Recognition of a CDGSH zinc-finger protein by an antibody Fv

The target is a small CDGSH-type Zn-finger protein from Mucilaginibacter. The site considered here spans several strands and their neighbouring loops, a largely polar surface with both basic and acidic side chains.

The target sequence: MEKTRLTINNNGSVKVDGDFEIVDAQGNVYGLQGRTVLSICRCGLSANKPFCDGSHKGHFEHDAIAFDLPPKKV

The starting Fv, with its heavy chain (HC) and light chain (LC): VH: DVQLQESGPSLVKPSQTLSLTCSVTGDSVTRDAWSWIRKFPGNRLEYMGYVSVKGGTLYNPSLKSRISITRDTSKNQYYLDLNSVTTEDTATYYCANILLDYWGQGTLVTVSA VL: DIVLTQSPATLSVTPGNSVSLSCRASQSVTDEFHWYQQKSHESPRLLIKYADTRASGIPSRFRGRGRGTRFRLSINSVETEDFGMYFCQQSDSDVYTFGGGTKLEIK

Predicted starting complex, target first:
Amino acid sequence: MEKTRLTINNNGSVKVDGDFEIVDAQGNVYGLQGRTVLSICRCGLSANKPFCDGSHKGHFEHDAIAFDLPPKKV
Amino acid sequence: DVQLQESGPSLVKPSQTLSLTCSVTGDSVTRDAWSWIRKFPGNRLEYMGYVSVKGGTLYNPSLKSRISITRDTSKNQYYLDLNSVTTEDTATYYCANILLDYWGQGTLVTVSA
Amino acid sequence: DIVLTQSPATLSVTPGNSVSLSCRASQSVTDEFHWYQQKSHESPRLLIKYADTRASGIPSRFRGRGRGTRFRLSINSVETEDFGMYFCQQSDSDVYTFGGGTKLEIK
Repeated sequence: MEKTRLTINNNGSVKVDGDFEIVDAQGNVYGLQGRTVLSICRCGLSANKPFCDGSHKGHFEHDAIAFDLPPKKV
Repeated sequence: DVQLQESGPSLVKPSQTLSLTCSVTGDSVTRDAWSWIRKFPGNRLEYMGYVSVKGGTLYNPSLKSRISITRDTSKNQYYLDLNSVTTEDTATYYCANILLDYWGQGTLVTVSA
Repeated sequence: DIVLTQSPATLSVTPGNSVSLSCRASQSVTDEFHWYQQKSHESPRLLIKYADTRASGIPSRFRGRGRGTRFRLSINSVETEDFGMYFCQQSDSDVYTFGGGTKLEIK
């Protein structure tokens, strides 16, 4: 089984592609209406939070280059 | 109501720089991001890039070494410079906002010796 | 790049009949998928944004649907002002791309 893929777009959203559930802080499930690909907002400007509505375009700048997190402390 | 109008030369010689101006009315050029798009003969559309709210740019990689998009906030204008043009750059050029719901009328630029 | 393939290239229809235009993406895309109309000597006009939402002032006979890699634009009861070019466009990736267009013409 392939992993659900999260892609961090430059100047943009997190694209989520796969089999997943999204819940709020109380554990209630967001209705995805059959979507297996969607975008999570990183810009804070969406009128449809947590989902992207295009508001980041031209307003949010990030050059997303993958890196390794530091080792976890023991 | 946002309105956009392209201006610039209609004829450019090969190897020269194609320079176009988009005049923006009804909004400040600093309140949105602004795009250039071109339509080739044969109805192919190509997104060229944008200048962001903060003045940063994003360019189509196919044009990256040749394209520059800038703005002048005092004139409420933004600009396209395309270097080293060939006849393959003959197209109708449009300015538009980032969401592509407001477009200029377009200006035909012919690249010919 | 995300390649958008529109079909058919040309669609002939008698006014009053309904049509459906197809656009296929080379990889799965989000709802950031849009449809434009362009008539002769005019700029493109946004018809459908975010796959299924009509832009302001667009008649209800235009309907968008689809997700992932397959998107369609339907026009119910085509009117004479509907003839022209139709383009799909994605804004899912950093570099926006357009389909090659479908020409809607009178049969």

Residues are numbered sequentially along each chain, not by an antibody convention, and those labelled HC or LC belong to the binder. All structures and binding outcomes here come from computational prediction, not from measurement. Each mutant is made from the best design so far, the incumbent, and compared with it.

The first mutant is HC I98S + LC Y96F, with a change in the third complementarity-determining region (CDR) of each chain. The starting Fv cannot be placed reliably on the target, so neither original residue has known contacts. The mutant ranks worse. It too lacks a dependable pose, leaving the result unexplained.

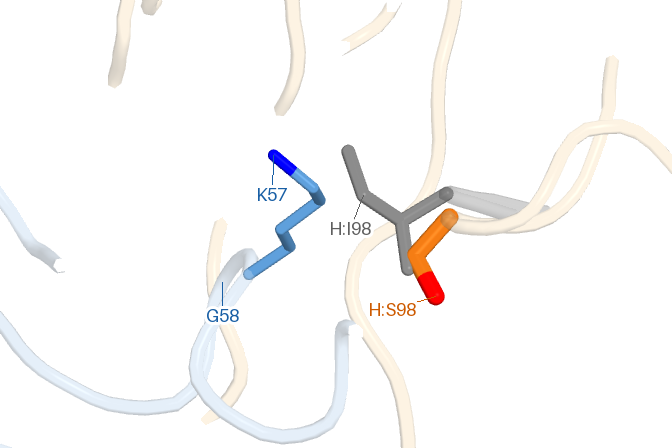
HC I98S is shown near target Lys57 and Gly58, with the old side chain gray, the new one orange and the target residues blue. Each close-up shows one of several predicted models, with close polar atoms joined by dashes; the description keeps to bonds found in a majority of the models.

HC V53L + LC S91Y + LC D94L enlarges an aliphatic residue in CDR-H2 and makes CDR-L3 bulkier and less polar. The combination is predicted to impair binding. The added hydrophobic surface does not settle the Fv on the target.

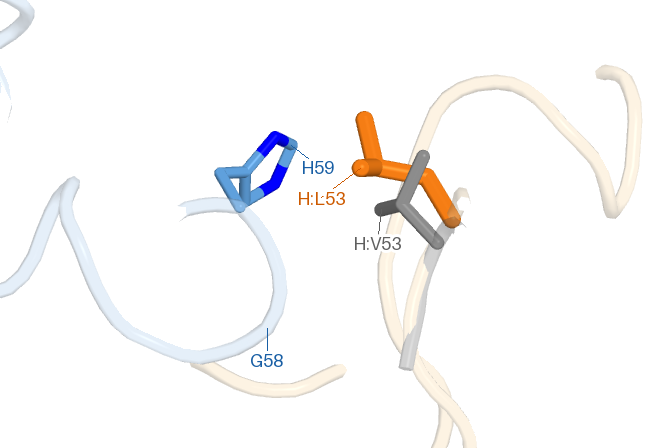
HC V53L is shown with target Gly58 and His59.

HC Y50L + HC G56Y + LC T30W removes one aromatic ring from CDR-H2, puts another in place of a flexible glycine, and adds tryptophan to CDR-L1. This ranks worse than the start, with no trustworthy contacts from which to infer why.

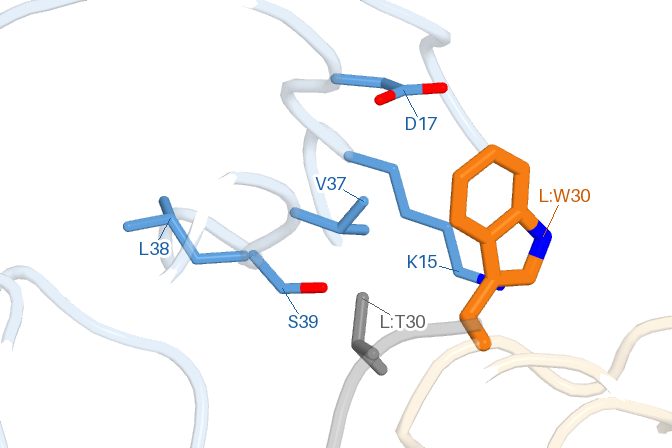
LC T30W appears beside target Lys15, Asp17, Val37, Leu38 and Ser39.

HC V53H + HC K54H replaces a hydrophobic residue and its basic neighbour in CDR-H2 with histidines. Predicted binding is impaired. The orientation remains uncertain, and the starting Fv is still the incumbent.

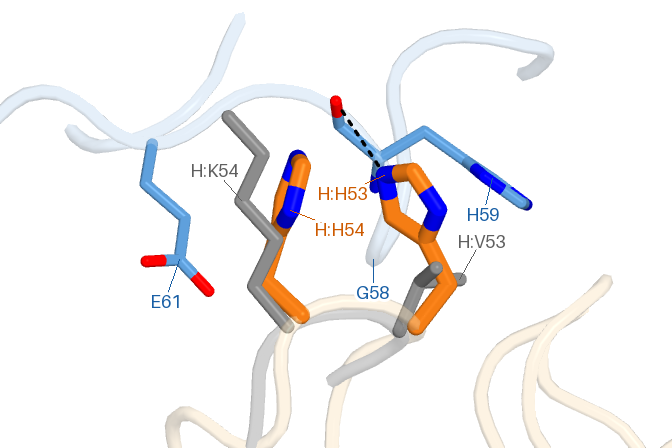
HC V53H + HC K54H is shown with target Gly58, His59 and Glu61.

HC S52T + HC L99K + LC Q27E adds a methyl group in CDR-H2, a positive charge in CDR-H3 and a negative charge in CDR-L1, all at positions without assigned contacts. The mutant ranks better and becomes the incumbent. A defined interface now emerges. HC Thr52 rests against target Gly58 and Glu61 and hydrogen-bonds to the glutamate, while HC Lys99 only grazes target Gly54, as LC Glu27 does target Lys15. Threonine keeps serine's hydroxyl while offering more surface for packing, which plausibly suits this loop, but its contribution cannot be separated from those of the new charges.

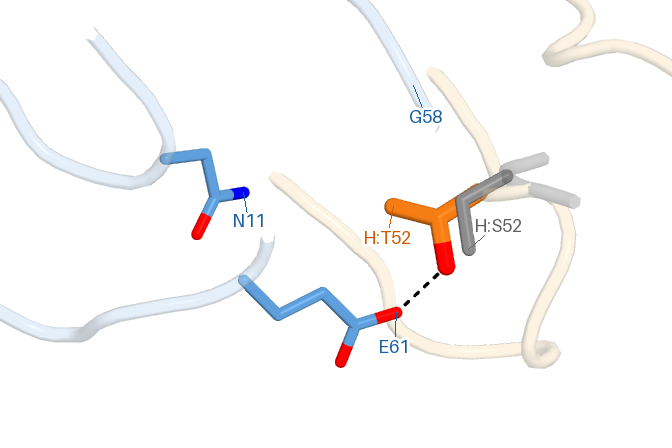
HC S52T is drawn with target Asn11, Gly58 and Glu61.

LC D31N + LC E32D alters adjacent acids in CDR-L1. In the incumbent, LC Asp31 forms a salt bridge with target Arg35, and LC Glu32 with target Lys57. The mutant ranks far worse and loses its defined pose. Asparagine cannot supply the charge that paired with the arginine, and aspartate has less reach than glutamate, so from this mutant alone either change could be responsible.

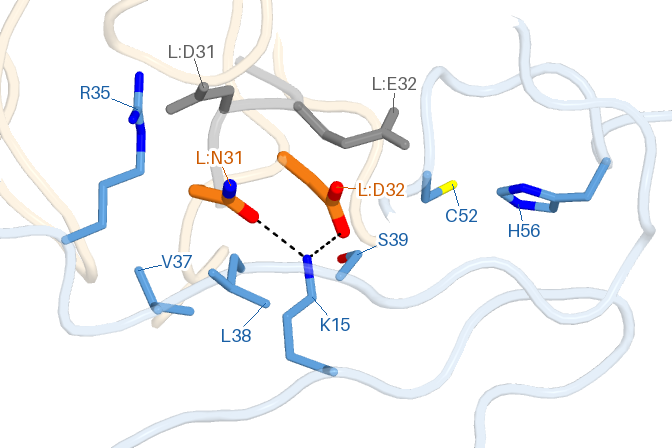
LC D31N + LC E32D is shown among target residues including Lys15, Arg35, Cys52 and His56.

The next mutant is HC L58Y + LC S28R + LC S93N. Beforehand, HC Leu58 in CDR-H2 brushes target Asn10 and Asn11, and LC Ser93 in CDR-L3 has no persistent partner. LC Ser28 in CDR-L1 lies against target Val37 and hydrogen-bonds through its backbone to target Lys15. The mutations are predicted to improve binding and are carried forward.

LC Arg28 keeps the serine's contacts, packs and forms a salt bridge with target Asp17, and hydrogen-bonds to both the side chain and backbone of target Thr36. HC Tyr58 makes no lasting contact, and LC Asn93 only skims target Asn9. Nearby, LC Asp92 gains a backbone hydrogen bond to target Asn9, and LC Asp94 switches from target Asn10 to Asn11, while HC Tyr50 loses its bond to Asn11 and LC Thr30 leaves target Val37. Arginine's reach and charge offer the likeliest explanation for the gain, although the mutation is not tested alone.

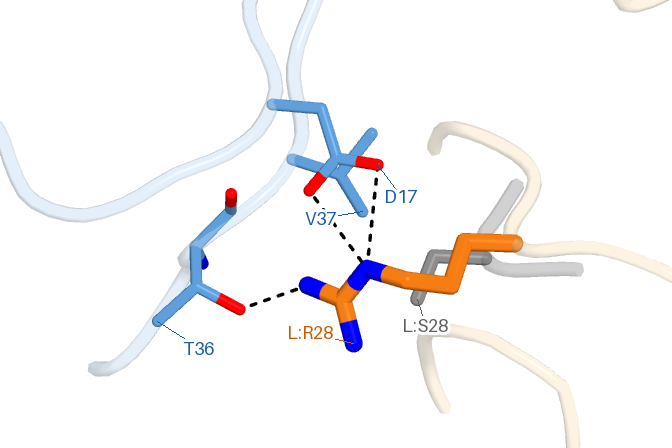
LC S28R is shown with target Asp17, Thr36 and Val37.

HC G56S + HC I98V changes a CDR-H2 glycine that lies just within reach of target Glu61 and a CDR-H3 isoleucine that leans on target Lys57. This pair ranks better and is kept. HC Ser56 hydrogen-bonds to Glu61, and the smaller HC Val98 still meets Lys57. HC Tyr58 now engages as well, lying against target Asn11 and Glu61 and bonding to the latter. The benefit may come from surrounding the target carboxylate with hydroxyl donors, though the valine could also contribute.

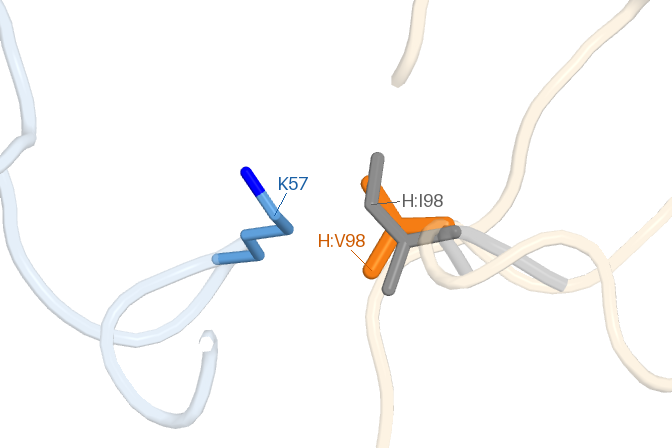
HC I98V appears next to target Lys57.

HC A33L + HC Y58W + LC T30V involves three packing residues. HC Ala33 in CDR-H1 sits against target Gly58, HC Tyr58 against target Asn11 and Glu61, and LC Thr30 against target Lys15 and Leu38. The predicted loss of binding is large. No reliable pose survives, so any cause is conjecture: leucine and tryptophan may crowd the interface, and both the tyrosine hydroxyl that bonded to Glu61 and the threonine hydroxyl are gone.

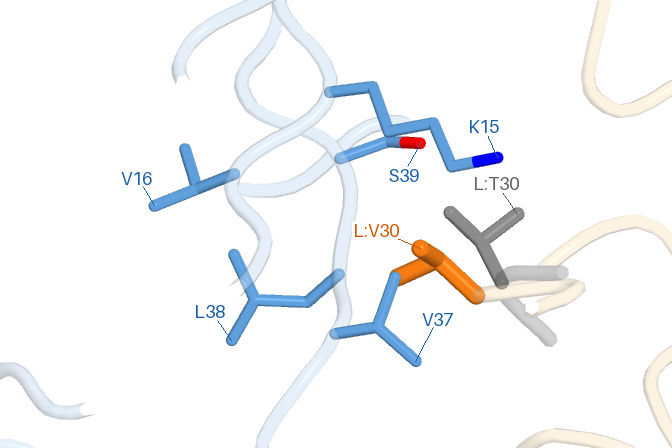
LC T30V, laid onto the earlier design's pose, is shown with target Lys15, Val16, Val37, Leu38 and Ser39.

HC T57A + LC E32D trims a CDR-H2 threonine that has no regular target contact and shortens the acid paired with target Lys57. Predicted binding improves, making this the incumbent. LC Asp32 retains the salt bridge, HC Tyr50 regains its hydrogen bond to target Asn11, and LC Ser91 loses a backbone bond to Lys57. These exchanges do not clearly explain the gain. They do show that aspartate can serve at LC position 32, which points to LC D31N as the likelier cause of the earlier setback, albeit in a different background.

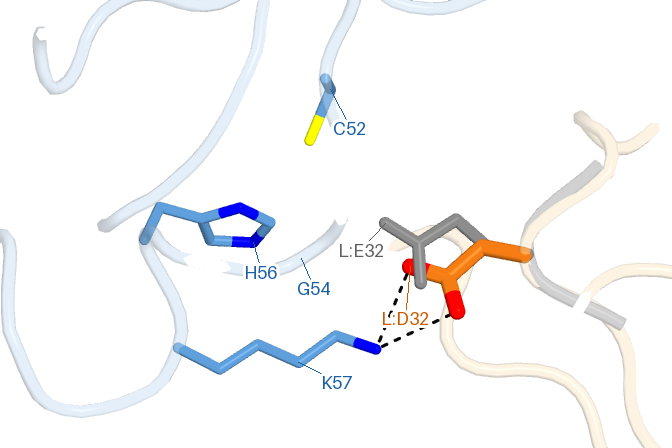
LC E32D is drawn with target Cys52, Gly54, His56 and Lys57.

HC Y58Q + LC Y50W replaces the tyrosine beside target Asn11 and Glu61, along with a CDR-L2 tyrosine that hydrogen-bonds to the backbone of target Asp53. The ranking is essentially unchanged, and the incumbent stays. HC Gln58 bonds to Asn11, and LC Trp50 lies over target Asp53 and Gly54. HC Tyr50 trades its Asn11 bond for packing against target Gly58, and the framework residue LC Arg67 loses its bond to the backbone of target Gln33. New packing may roughly offset the lost polar contacts.

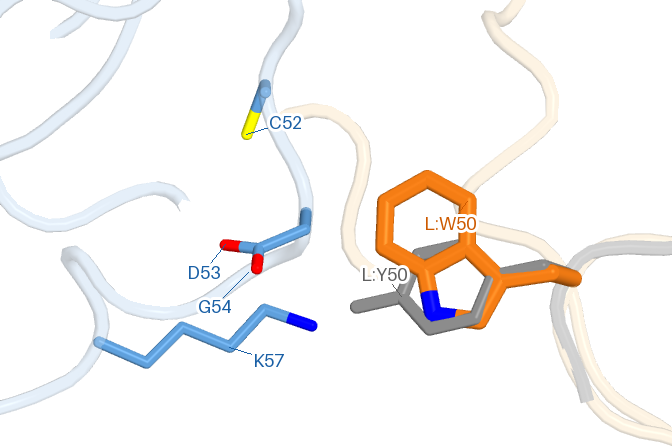
LC Y50W is shown beside target Cys52, Asp53, Gly54 and Lys57.

HC V53S + LC R28S + LC N93S puts serine at three positions. HC Val53 packs against target Gly58 and His59, with a bond between its backbone and that of Gly58. LC Arg28 reaches target Asp17 and Thr36, and LC Asn93 lightly touches target Asn9. The mutant ranks far worse. HC Ser53 keeps the backbone bond but exchanges packing for hydrogen bonds, and LC Ser28 reaches neither Asp17 nor Thr36. The links from HC Thr52 to target Glu61, LC Asp31 to target Arg35 and LC Asp92 to target Asn9 also disappear, though LC Thr30 and LC Ser91 recover earlier contacts. The result fits an important role for the arginine, but the valine's packing may matter too.

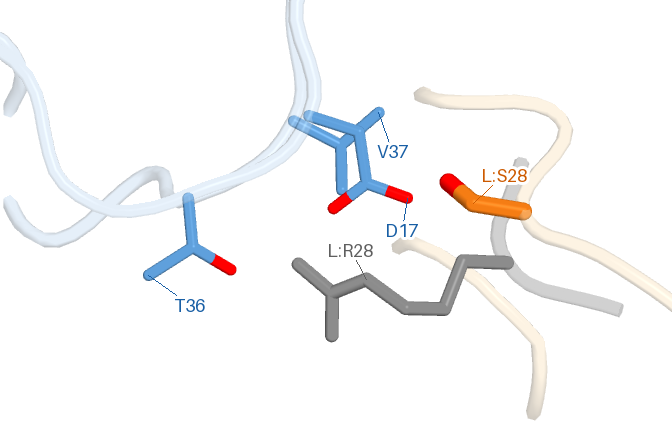
LC R28S is shown with target Asp17, Thr36 and Val37.

HC Y58P + LC Y50T + LC D94L changes side chains that hydrogen-bond to target Glu61, Asp53 and Asn11, respectively. It is predicted to impair binding severely. The proline scarcely reaches Asn11, and neither new LC residue holds a contact. HC Tyr50, LC Arg67 and LC Asp92 lose hydrogen bonds as well. Since both tyrosines were replaced earlier at no net cost, the likely problem is that these substitutes offer little in return, perhaps compounded by the missing aspartate or by proline's constraint on the backbone.

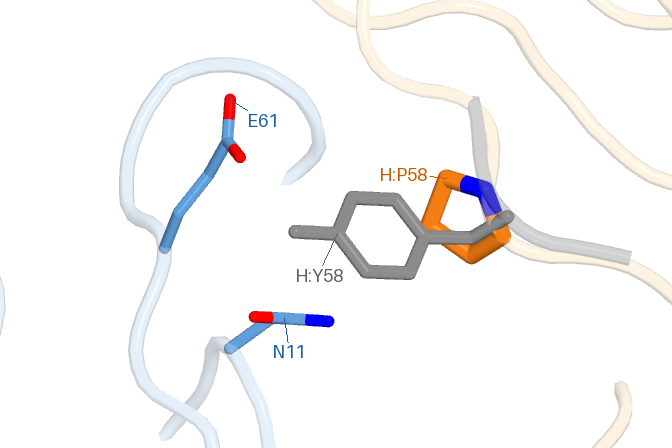
HC Y58P appears with target Asn11 and Glu61.

HC A33Y + LC D32W puts large aromatics in place of the alanine against target Gly58 and the aspartate paired with target Lys57. The result ranks far worse. LC Trp32 spreads over target Cys52, Asp53, Gly54 and Lys57, and LC Tyr96 gains a bond to that lysine, but the salt bridge is gone. HC Tyr33 only grazes target His59, HC Val53 loses its backbone bond and its packing with His59, and HC Ser56 releases target Glu61. The added bulk probably displaces CDR-H2, and broader contact seems a poor substitute for paired charges.

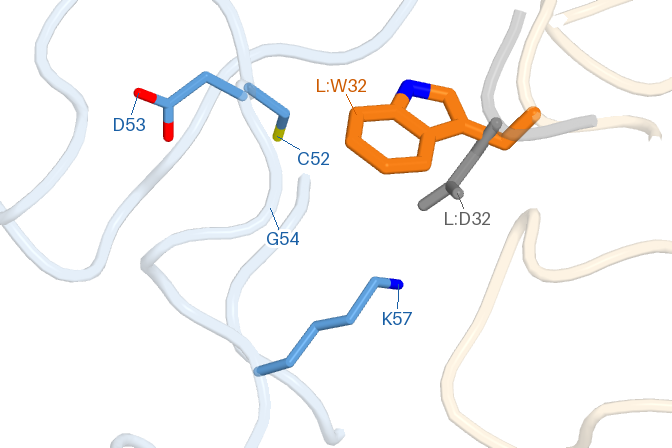
LC D32W is drawn with target Cys52, Asp53, Gly54 and Lys57.

LC R28K + LC T30E + LC D92H changes the residues around target Lys15. LC Arg28 bonds to it through the backbone while holding target Asp17 and Thr36, LC Thr30 lies against it and target Leu38, and LC Asp92 forms a salt bridge with it. Predicted binding falls sharply, and the Fv can no longer be placed with confidence. Lysine lacks arginine's spread of hydrogen-bond donors, glutamate puts a charge beside a leucine, and histidine removes the acid paired with Lys15. Any of these could contribute.

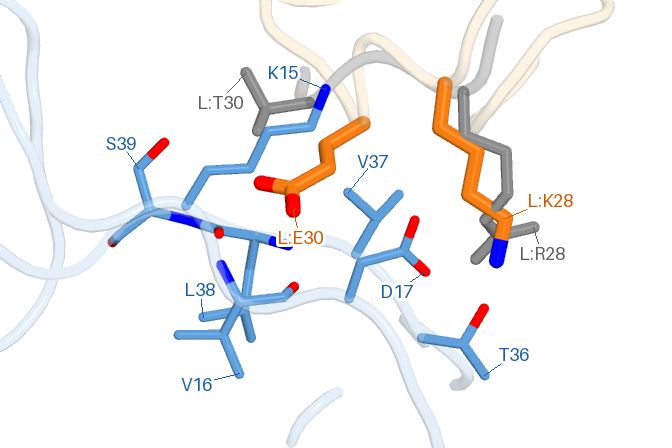
LC R28K + LC T30E, laid onto the earlier design's pose, is shown with target residues including Lys15, Asp17, Thr36 and Leu38.

The best design is therefore the incumbent established by HC T57A + LC E32D. It carries S52T + G56S + T57A + L58Y + I98V + L99K in the HC and Q27E + S28R + E32D + S93N in the LC. It ranks far better than the start, and its interface is predicted with moderate confidence.

Its sequence: VH: DVQLQESGPSLVKPSQTLSLTCSVTGDSVTRDAWSWIRKFPGNRLEYMGYVTVKGSAYYNPSLKSRISITRDTSKNQYYLDLNSVTTEDTATYYCANVKLDYWGQGTLVTVSA VL: DIVLTQSPATLSVTPGNSVSLSCRASERVTDDFHWYQQKSHESPRLLIKYADTRASGIPSRFRGRGRGTRFRLSINSVETEDFGMYFCQQSDNDVYTFGGGTKLEIK

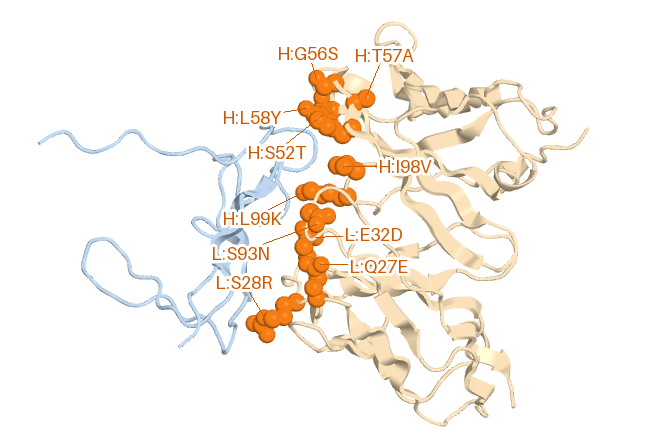
The whole final complex is shown with the target pale blue, the binder pale orange and the side chains that differ from the start as orange spheres.

Against this target, the predictions favor an LC that complements the site's charges: arginine at position 28 for target Asp17 and Thr36, and acids at 31, 32 and 92 for target Arg35, Lys57 and Lys15. LC Thr30 adds packing, LC Asp94 joins HC Tyr50 in bonding to target Asn11, and LC Tyr50 and LC Arg67 bond to the target backbone. In the HC, they favor hydroxyl groups at 52, 56 and 58 around target Glu61, with compact nonpolar residues at 33, 53 and 98 against the target loop from Lys57 to His59.

Because the mutations come in groups, these preferences are inferences. HC 58 and LC 50 appear to allow some variation when the replacements make contacts of their own. The changes to avoid, as far as the predictions go, are bulk at HC 33, removal of the interface acids of the LC, and replacement of LC Arg28 with a side chain that cannot match its reach and hydrogen bonding.